# Redesigning a minibinder for hydroxyacylglutathione hydrolase

Target, hydroxyacylglutathione hydrolase: MIVHRIPMFQDNYSYLIVDEVTQMAAVVDPAEPSAVLRLVADLNVDLVSVLCTHHHWDHAGGNLAIQHEFPQVAIIGGKYDAPRIPGITAALDHGDELSVGRLTGRVLSVPCHTRGHIAYIFEDALFCGDTLFVGGCGRFFEGDATQMYAALHDVLGELKDEVRVFCGHEYTVSNLRFCKLVEPANNAIDEKLSWALQRRQCGEFTVPSTLGEERTYNPFMRTHHPSVQAFAGSSDPVEVLRVLRQRKDEFR

Starting binder: SEDDRKILEEMRENLEKALKALEKLEGLSPEVKRRMLEAFLEWMRERYEDFRANGGRYRPFRQ

In silico complex, binder last:
């Protein structure tokens, strides 16, 4: 399996998943269709599906143009976001499986950023949209701290450290600056921030990360850790997560 | 108010992005372009409804 990172707009990521055996491909969140169509043509792959993490326009906004170019393409999304996903052809829910050629993927329901938000996992690659970022998490537009806690800890928390995190936005430097506010003595944050700054200075991407590294510096994944609890003023992990999101919304 | 100015500014920026993206798409029928614009406008309507439901307090559409 090959994953191509496709930058879009100011800070969005789309991903092209290619099965090397069949040359069948799927695209995740193809917000700018021209970039996707160019890459598909350049690679000479068979685009068989669009994998939507959620309905927001900066993720699903290119769906109809992709469908126009490839009328047989499957447009896949989460059951509870599906009515708002342009061009939707199949709605999946937690534990459902899908294929890209010989690659088998699985759907994980992670409602909060939107009520129908899903993530896709293929082998060791997690496509989580706007639920989990490098050093952060998404805003709770259609959920609350209880739901985001379940998404990050009960669902994504079950995944192995080696799982690669392909998230929806290039927010790494800004997120890690907030991480440093939360845990000033955590050296993993300093190391990751230095790395991310060098990457961005050279015009390079900070995605993917791994769940293993996220557990070392991402305060939204560390709600049980004493330093994060001290910052939030609570030992209740759900309340900690609520306070972290509130403080992040206020952070400049 | 300042919150009103901020949400109008973000909506304007997103509209400009959407119009530029549509201009880059050659060969699409007017019907497909209209459906893409309708999806965008529905997303803008969702963001405005969220703003009203939050007591007119601005929240960025991103992050």
């Amino acid at each position: 399996m090959i994953v191509h990172r496709i930058p879009m707009f100011q800070d969005n990521y789309s991903y092209l998943i290619v099965d090397e055996v069949t040359q069948m491909a799927a695209v995740v969140d193809p917000a700018e269709p021209s970039a996707v169509l160019r890459l598909v043509a350049d690679l000479n792959v068979d685009l068989v599906s669009v994998l939507c993490t959620h309905h927001h326009w900066d993720h699903a906004g290119g769906n109809l143009a992709i469908q126009h170019e490839f009328p047989q393409v499957a447009i896949i999304g989460g059951k509870y976001d599906a009515p708002r996903i342009p061009g939707i052809t199949a709605a999946l829910d937690h534990g459902d499986e899908l294929s890209v050629g010989r690659l088998t993927g699985r759907v994980l329901s992670v409602p909060c950023h939107t009520r129908g938000h899903i993530a896709y996992i293929f082998e060791d690659a997690l496509f989580c949209g706007d639920t989990l970022f490098v050093g952060g998490c998404g805003r709770f537009f259609e959920g609350d701290a209880t739901q985001m806690y379940a998404a990050l800890h009960d669902v994504l928390g079950e995944l192995k450290d080696e799982v690669r995190v392909f998230c929806g936005h290039e927010y790494t430097v800004s997120n890690l600056r907030f991480c440093k506010l939360v845990e000033p003595a955590n050296n993993a944050i300093d190391e990751k921030l230095s790395w991310a700054l060098q990457r961005r200075q050279c015009g390079e991407f900070t995605v993917p990360s791994t769940l293993g590294e996220e557990r070392t510096y991402n305060p939204f994944m560390r709600t049980h850790h004493p330093s994060v609890q001290a910052f939030a003023g609570s030992s209740d992990p759900v309340e900690v997560l609520r306070v972290l999101r509130q403080r992040k919304d206020e952070f400049r | 108010s300042e919150d009103d100015r901020k949400i109008l500014e973000e909506m304007r920026e997103n509209l400009e992005k959407a119009l530029k993206a549509l201009e880059k798409l050659e060969g699409l029928s007017p019907e497909v372009k209209r459906r893409m614009l309708e999806a965008f406008l529905e997303w803008m309507r969702e963001r405005y409804e969220d703003f009203r439901a939050n007591g007119g307090r601005y929240r960025p559409f991103r992050q």

Every structure and change in binding described here is a computed prediction, not a measurement.

## Asn14Asp and Ser29Pro

The predicted outcome of Asn14Asp with Ser29Pro is a large loss of binding relative to the starting design, which remains the template. Binder position 14, in the first helix, makes no steady contact either way. In the following loop, Pro29 packs against target His68, which serine only grazed. Farther off, the binder's tail loses Arg62's salt bridge to target Asp11 and Pro60's backbone hydrogen bond to target Arg139. Those losses may matter, but neither substitution can be singled out.

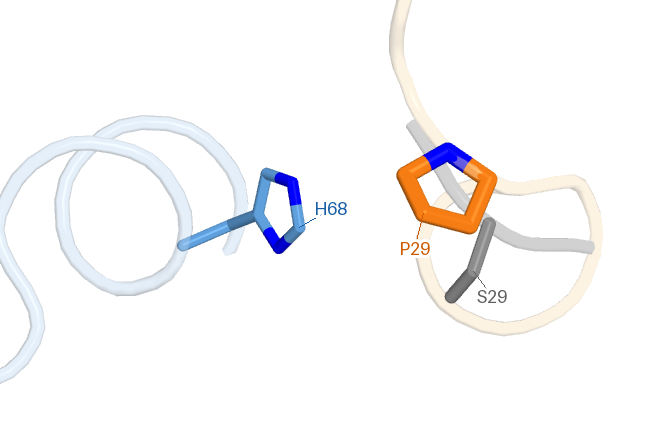
Ser29Pro beside target His68, with the old side chain in gray, the new one in orange and target residues in blue. Throughout, dashed lines are the polar contacts of just the one model drawn; the discussion ignores those that don't recur across predictions.

## Arg35Ile and Gln63Leu

The computed verdict on Arg35Ile with Gln63Leu is strongly detrimental. Ile35, in the second helix, keeps arginine's contact with target Leu64 and adds His68. At the binder's tip, Leu63 gives up hydrogen bonds to target Arg139, Tyr171 and Asn175 and settles against Trp57 and Asp58. The whole pose shifts, pulling binder Leu28 off target Ala65 and His68, so the new greasy contacts may come at the expense of the original fit.

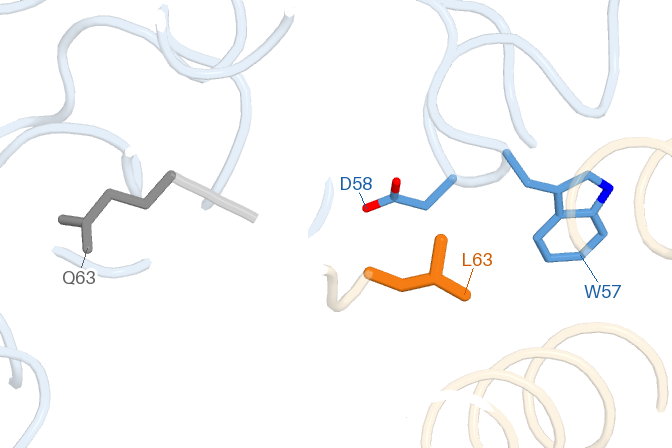
Gln63Leu near target Trp57 and Asp58, with the old binder laid onto the new pose.

## Met11Leu

Met11Leu is probably indistinguishable from the template in predicted binding and is not kept. Neither side chain at this first-helix position steadily touches the target. Binder Asn14 and Lys17 reach target Trp57 while binder Arg47 loses its hydrogen bond to target His56, with no evident net effect.

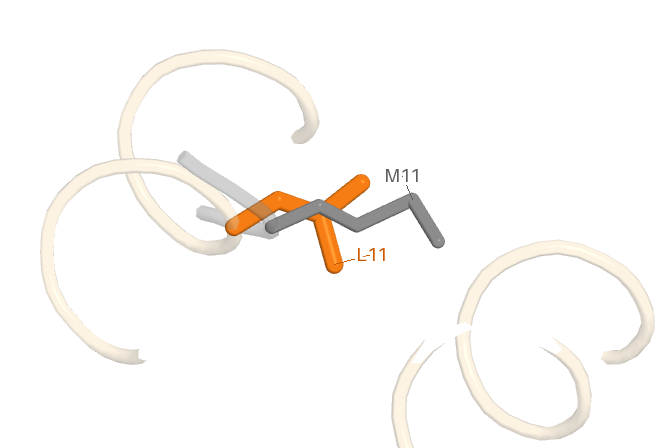
Met11Leu, with no target residue close enough to draw.

## Trp43Gln

Trp43Gln is predicted to be strongly affinity-enhancing, and this candidate becomes the template. In the second helix, tryptophan packed against target His56 and Trp57. Glutamine retains both, adds His55, and hydrogen bonds to the backbone of His55 and Trp57. A slim amide likely suits this target loop because it can pair with backbone groups that a bulky ring mostly just covers.

Binder Asn14, Lys17 and Met44 also now touch Trp57, while Ala18 leaves it and Arg47 loses its hydrogen bond.

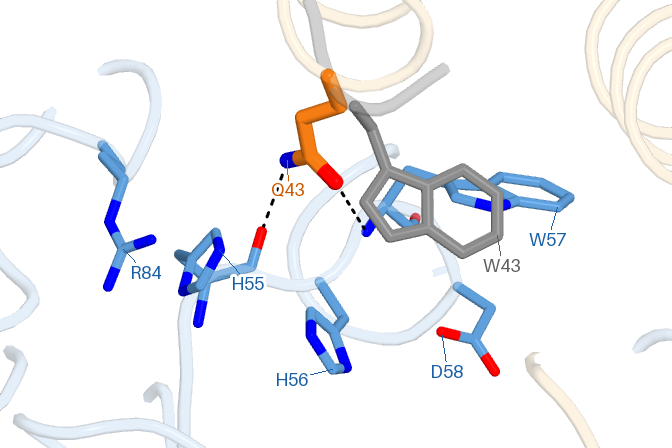
Trp43Gln among target His55, His56, Trp57, Asp58 and Arg84.

## Lys24Arg and Phe61Leu

After Lys24Arg and Phe61Leu, the modelled interface is much less stable, and both are dropped. Arg24 preserves the first helix's salt bridge to target Glu32. In the tail, Phe61 lay against target His56, Trp57 and Asp58, whereas leucine touches Phe141 instead. Binder Gln43 also stops packing on His55, and Met44 leaves Trp57. Losing the ring is the likelier cause, though the pairing leaves that uncertain.

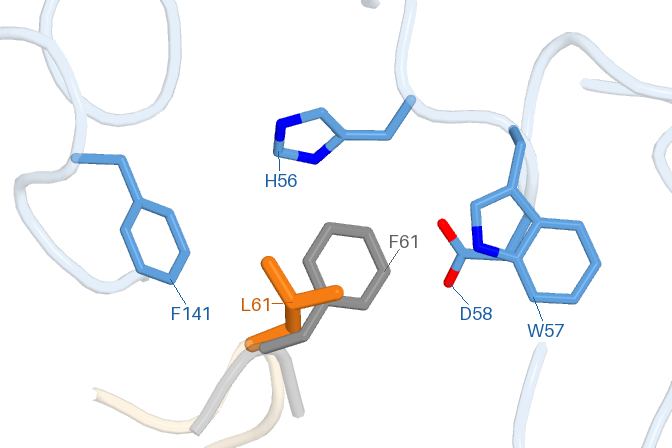
Phe61Leu with target His56, Trp57, Asp58 and Phe141.

## Lys17Met and Leu25Val

Here Lys17Met and Leu25Val raise predicted binding, and both enter the template. Met17, in the first helix, keeps lysine's contacts with target Phe9 and Trp57 and adds Gln10. An uncharged, flexible chain plausibly suits these aromatic neighbors. In the loop, Val25 covers target Pro33 and Ser34 as leucine did. Binder Ala18 and Ala21 now meet Trp57 and Phe9, respectively. The credit belongs to the pair.

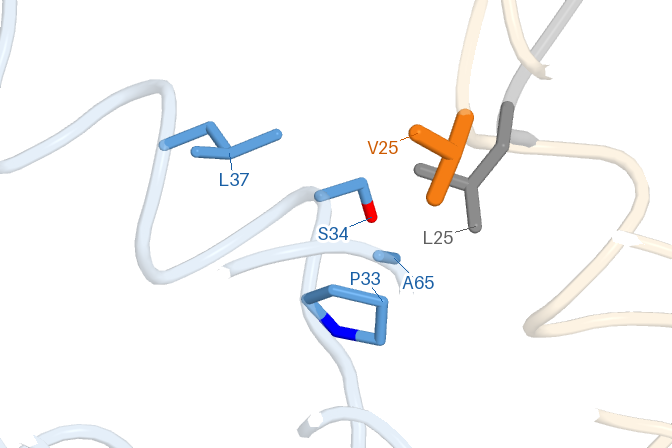
Leu25Val near target Pro33, Ser34, Leu37 and Ala65.

## Ala18Val

The expected outcome of Ala18Val is no real change in binding, so alanine stays. Both residues pack against target Trp57. Binder Ala21 slips off target Phe9 and Arg59 off Phe141, so the extra bulk seems tolerated without buying anything.

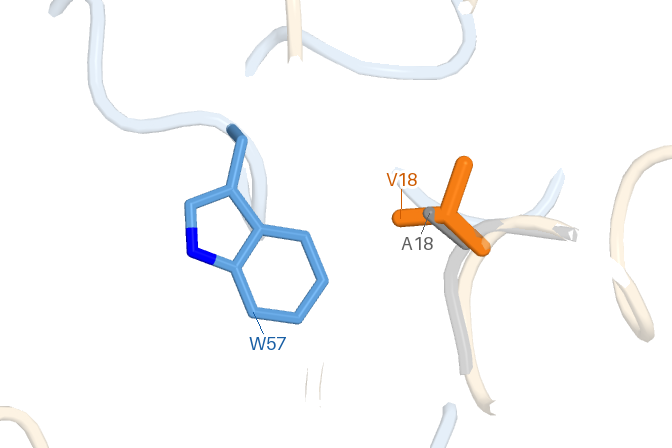
Ala18Val against target Trp57.

## Ser29Arg and Val32Ser

For Ser29Arg with Val32Ser, the prediction is strongly detrimental. Arg29 only brushes target His68, as serine did. Val32, in the second helix, packed against target Leu64 and His68, but serine scarcely reaches Leu64. Placing a small polar group on this hydrophobic patch probably costs packing, although Arg29 may contribute to the loss.

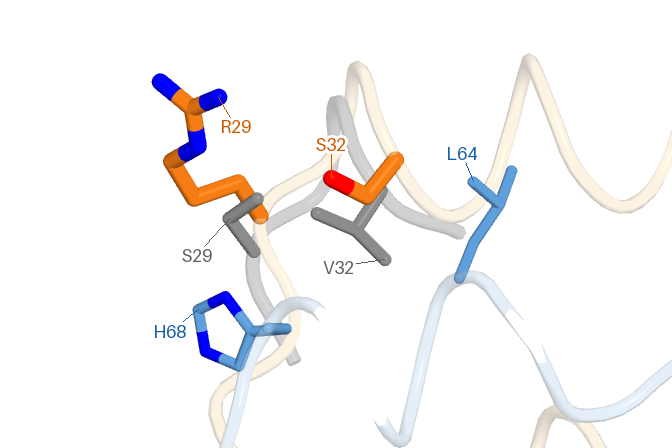
Val32Ser and Ser29Arg beside target Leu64 and His68.

## Val25Tyr

Val25Tyr is predicted to bind much more loosely than the template. Tyrosine touches the same target residues, Pro33 and Ser34, so the contacts don't explain the drop. Since leucine and valine both fit here, one possibility is that a large, rigid ring is hard to accommodate.

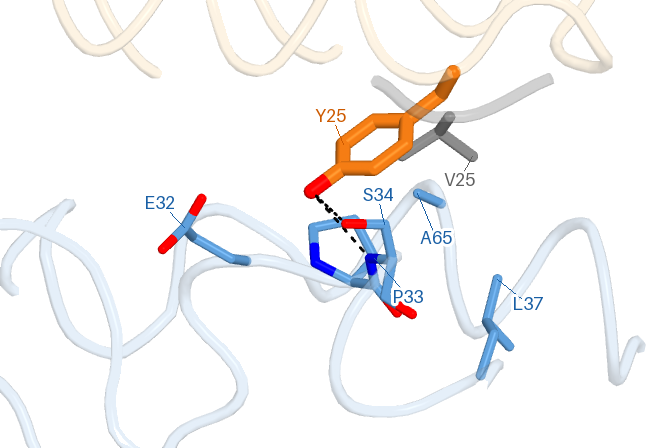
Val25Tyr near target Glu32, Pro33, Ser34, Leu37 and Ala65.

## Lys6Ala

Lys6Ala is computed to be affinity-neutral and is not carried forward. Early in the first helix, neither the template's lysine nor the alanine makes a steady contact with the target, which fits the lack of effect.

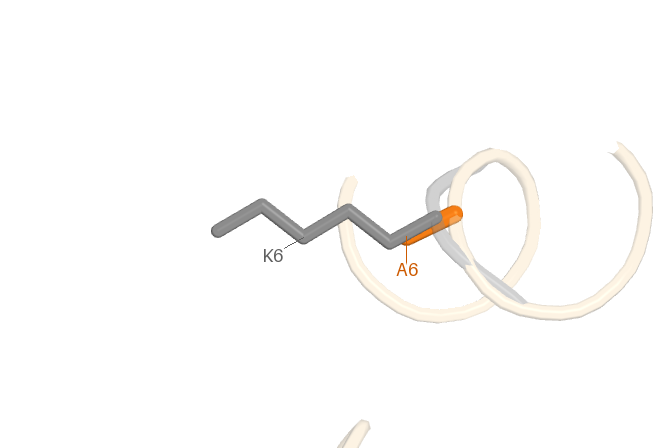
Lys6Ala, with no target residue within drawing range.

## Asn14Lys and Leu28Ile

With Asn14Lys and Leu28Ile, the predicted interface is less stable. Lys14 loses asparagine's contact with target Trp57. In the loop, Ile28 holds target His68 but loses Ala65, perhaps because it branches closer to the backbone than leucine. The tail gains hydrogen bonds to target Arg139 and Arg245, apparently too little to offset the thinner packing.

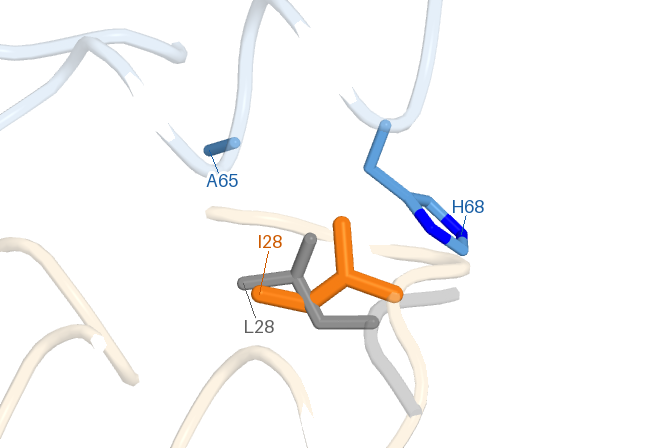
Leu28Ile beside target Ala65 and His68.

## Met17Gln and Ala21Glu

Here Met17Gln and Ala21Glu lower predicted binding. Gln17 keeps target Phe9 but loses Gln10 and Trp57. Glu21 leaves Phe9 and hydrogen bonds to target Ser34, which places its negative charge close to target Glu32. Repulsion, lost hydrophobic contact or both could outweigh the new bonds.

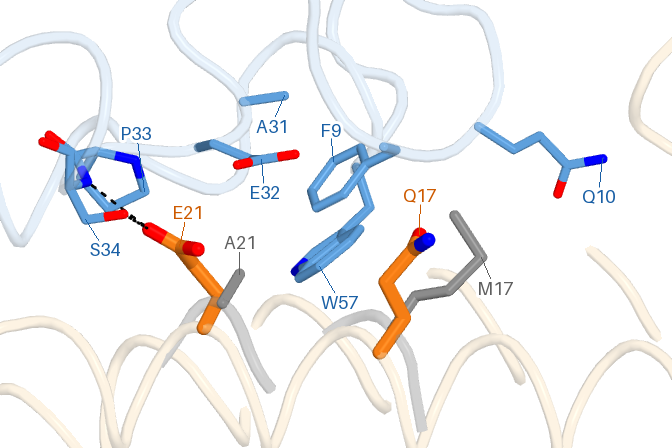
Ala21Glu and Met17Gln near target Phe9, Gln10, Glu32, Pro33, Ser34 and Trp57.

## Ala18Glu and Phe61Met

The modelled outcome of Ala18Glu with Phe61Met is a loss of binding. Glu18 only skims target Trp57 and Gly61, whereas alanine and valine both packed on Trp57. Met61 retains target His56 but trades Trp57 and Asp58 for Phe141, resembling the earlier leucine. Both substitutions withdraw packing from Trp57, a plausible shared cause.

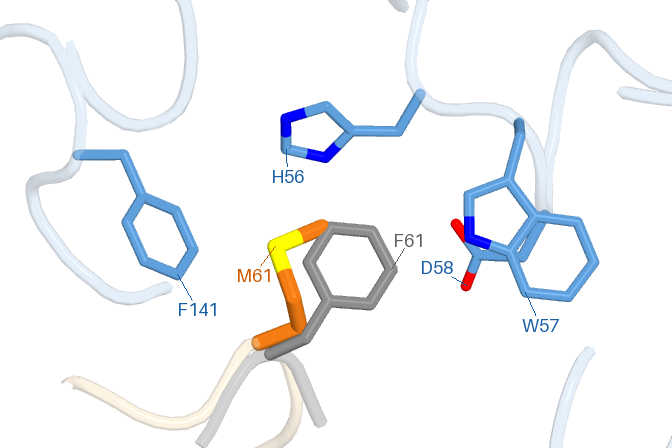
Phe61Met with target His56, Trp57, Asp58 and Phe141.

## Phe40Ser

The computed verdict on Phe40Ser is strongly detrimental. Phenylalanine, in the second helix, packs against target Trp57, while serine makes no steady contact. Binder Ala18 and Met44 lose Trp57 too. This single substitution suggests that the ring both touches the tryptophan and organizes the hydrophobic cluster around it.

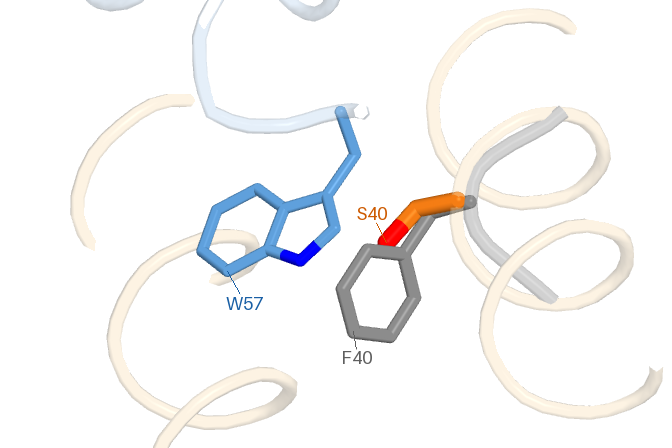
Phe40Ser beside target Trp57.

## Met44Trp and Arg62Leu

Met44Trp with Arg62Leu is expected to bind far more loosely than the template. No reliable pose emerges, so the new contacts are unknown. Met44 had packed against target Trp57, where a larger ring might crowd. Arg62 had formed salt bridges to target Asp11 and Asp58 and a hydrogen bond to Asn12, none of which leucine's side chain can supply. Either substitution could be responsible.

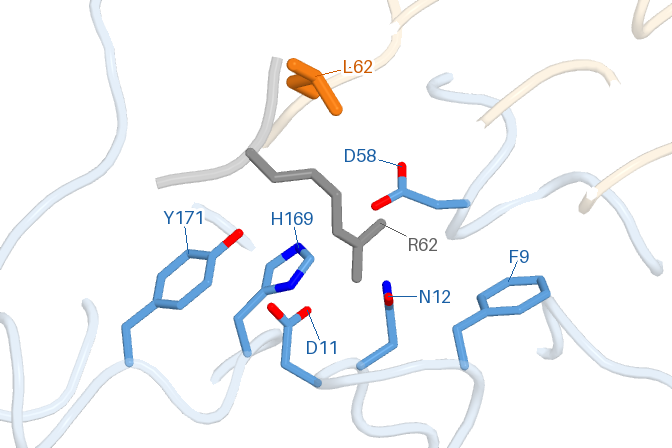
Arg62Leu laid onto the earlier design's pose, near target Asp11, Asn12 and Asp58.

## Gln63Gly

Gln63Gly comes out affinity-neutral in the prediction, and glutamine stays. Glycine gives up hydrogen bonds to target Cys137 and Lys248, along with side-chain packing, but its backbone bonds to Arg139 and Tyr171. The terminal side chain therefore looks dispensable. The earlier Leu63 candidate may have suffered from its shifted pose or from Arg35Ile, more than from lacking glutamine.

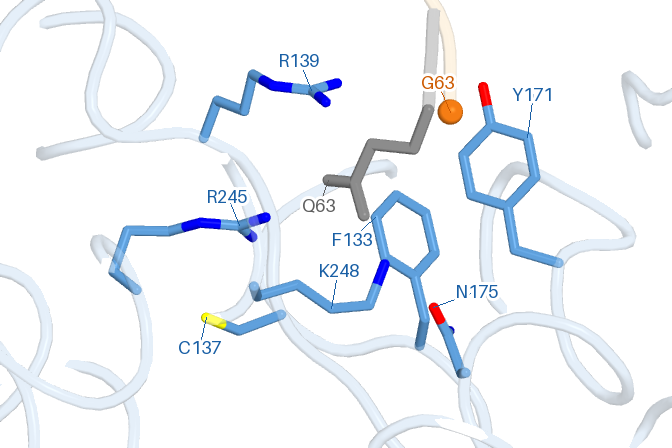
Gln63Gly near target Cys137, Arg139, Tyr171 and Lys248.

## Gly27Gln and Val32Ser

After Gly27Gln and Val32Ser, the interface is predicted to be much less stable. Loop position 27 stays marginal, brushing target Leu37 in place of His68. Ser32 again loses valine's packing on target Leu64 and His68. Large losses with different partner substitutions point toward Val32Ser, though it never appears alone.

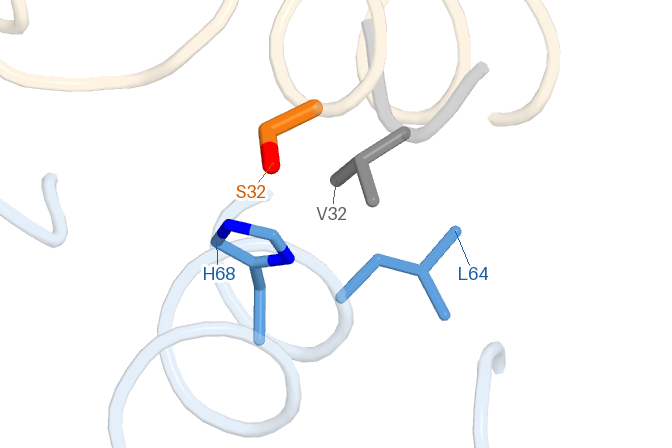
Val32Ser beside target Leu64 and His68.

## The final design

The best design carries Trp43Gln, Lys17Met and Leu25Val. It has a confidently modelled interface and is predicted to bind far better than the start.

Final binder: SEDDRKILEEMRENLEMALKALEKVEGLSPEVKRRMLEAFLEQMRERYEDFRANGGRYRPFRQ

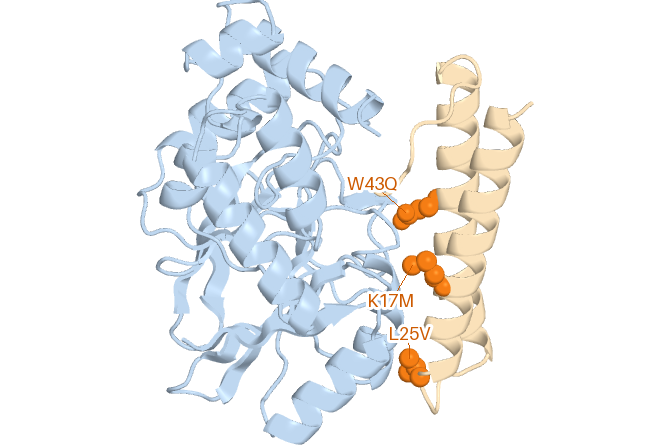
The final complex, with the target pale blue, the binder pale orange and side chains that differ from the start as orange spheres.

## What this target wants

The predictions favor a binder that surrounds target Trp57. The clearest evidence supports glutamine at binder position 43, bonding to the target backbone, and phenylalanine at 40. Met17, Met44, Phe61 and a small hydrophobic residue at 18 complete the cluster, though their individual contributions are less certain.

Along the target's helices, the predictions favor aliphatic side chains: Val25 against Pro33 and Ser34, Leu28 against Ala65 and His68, and Val32 against Leu64 and His68. Positive charge appears to suit binder position 24, facing target Glu32, and position 62, facing Asp11 and Asp58. Binder positions 6, 11 and 63 tolerate alanine, leucine and glycine, respectively.

The clearest things to avoid are serine at binder position 40, tyrosine at 25 and tryptophan at 43. Paired substitutions also argue against serine at 32, glutamate at 18 or 21, and giving up the ring at 61.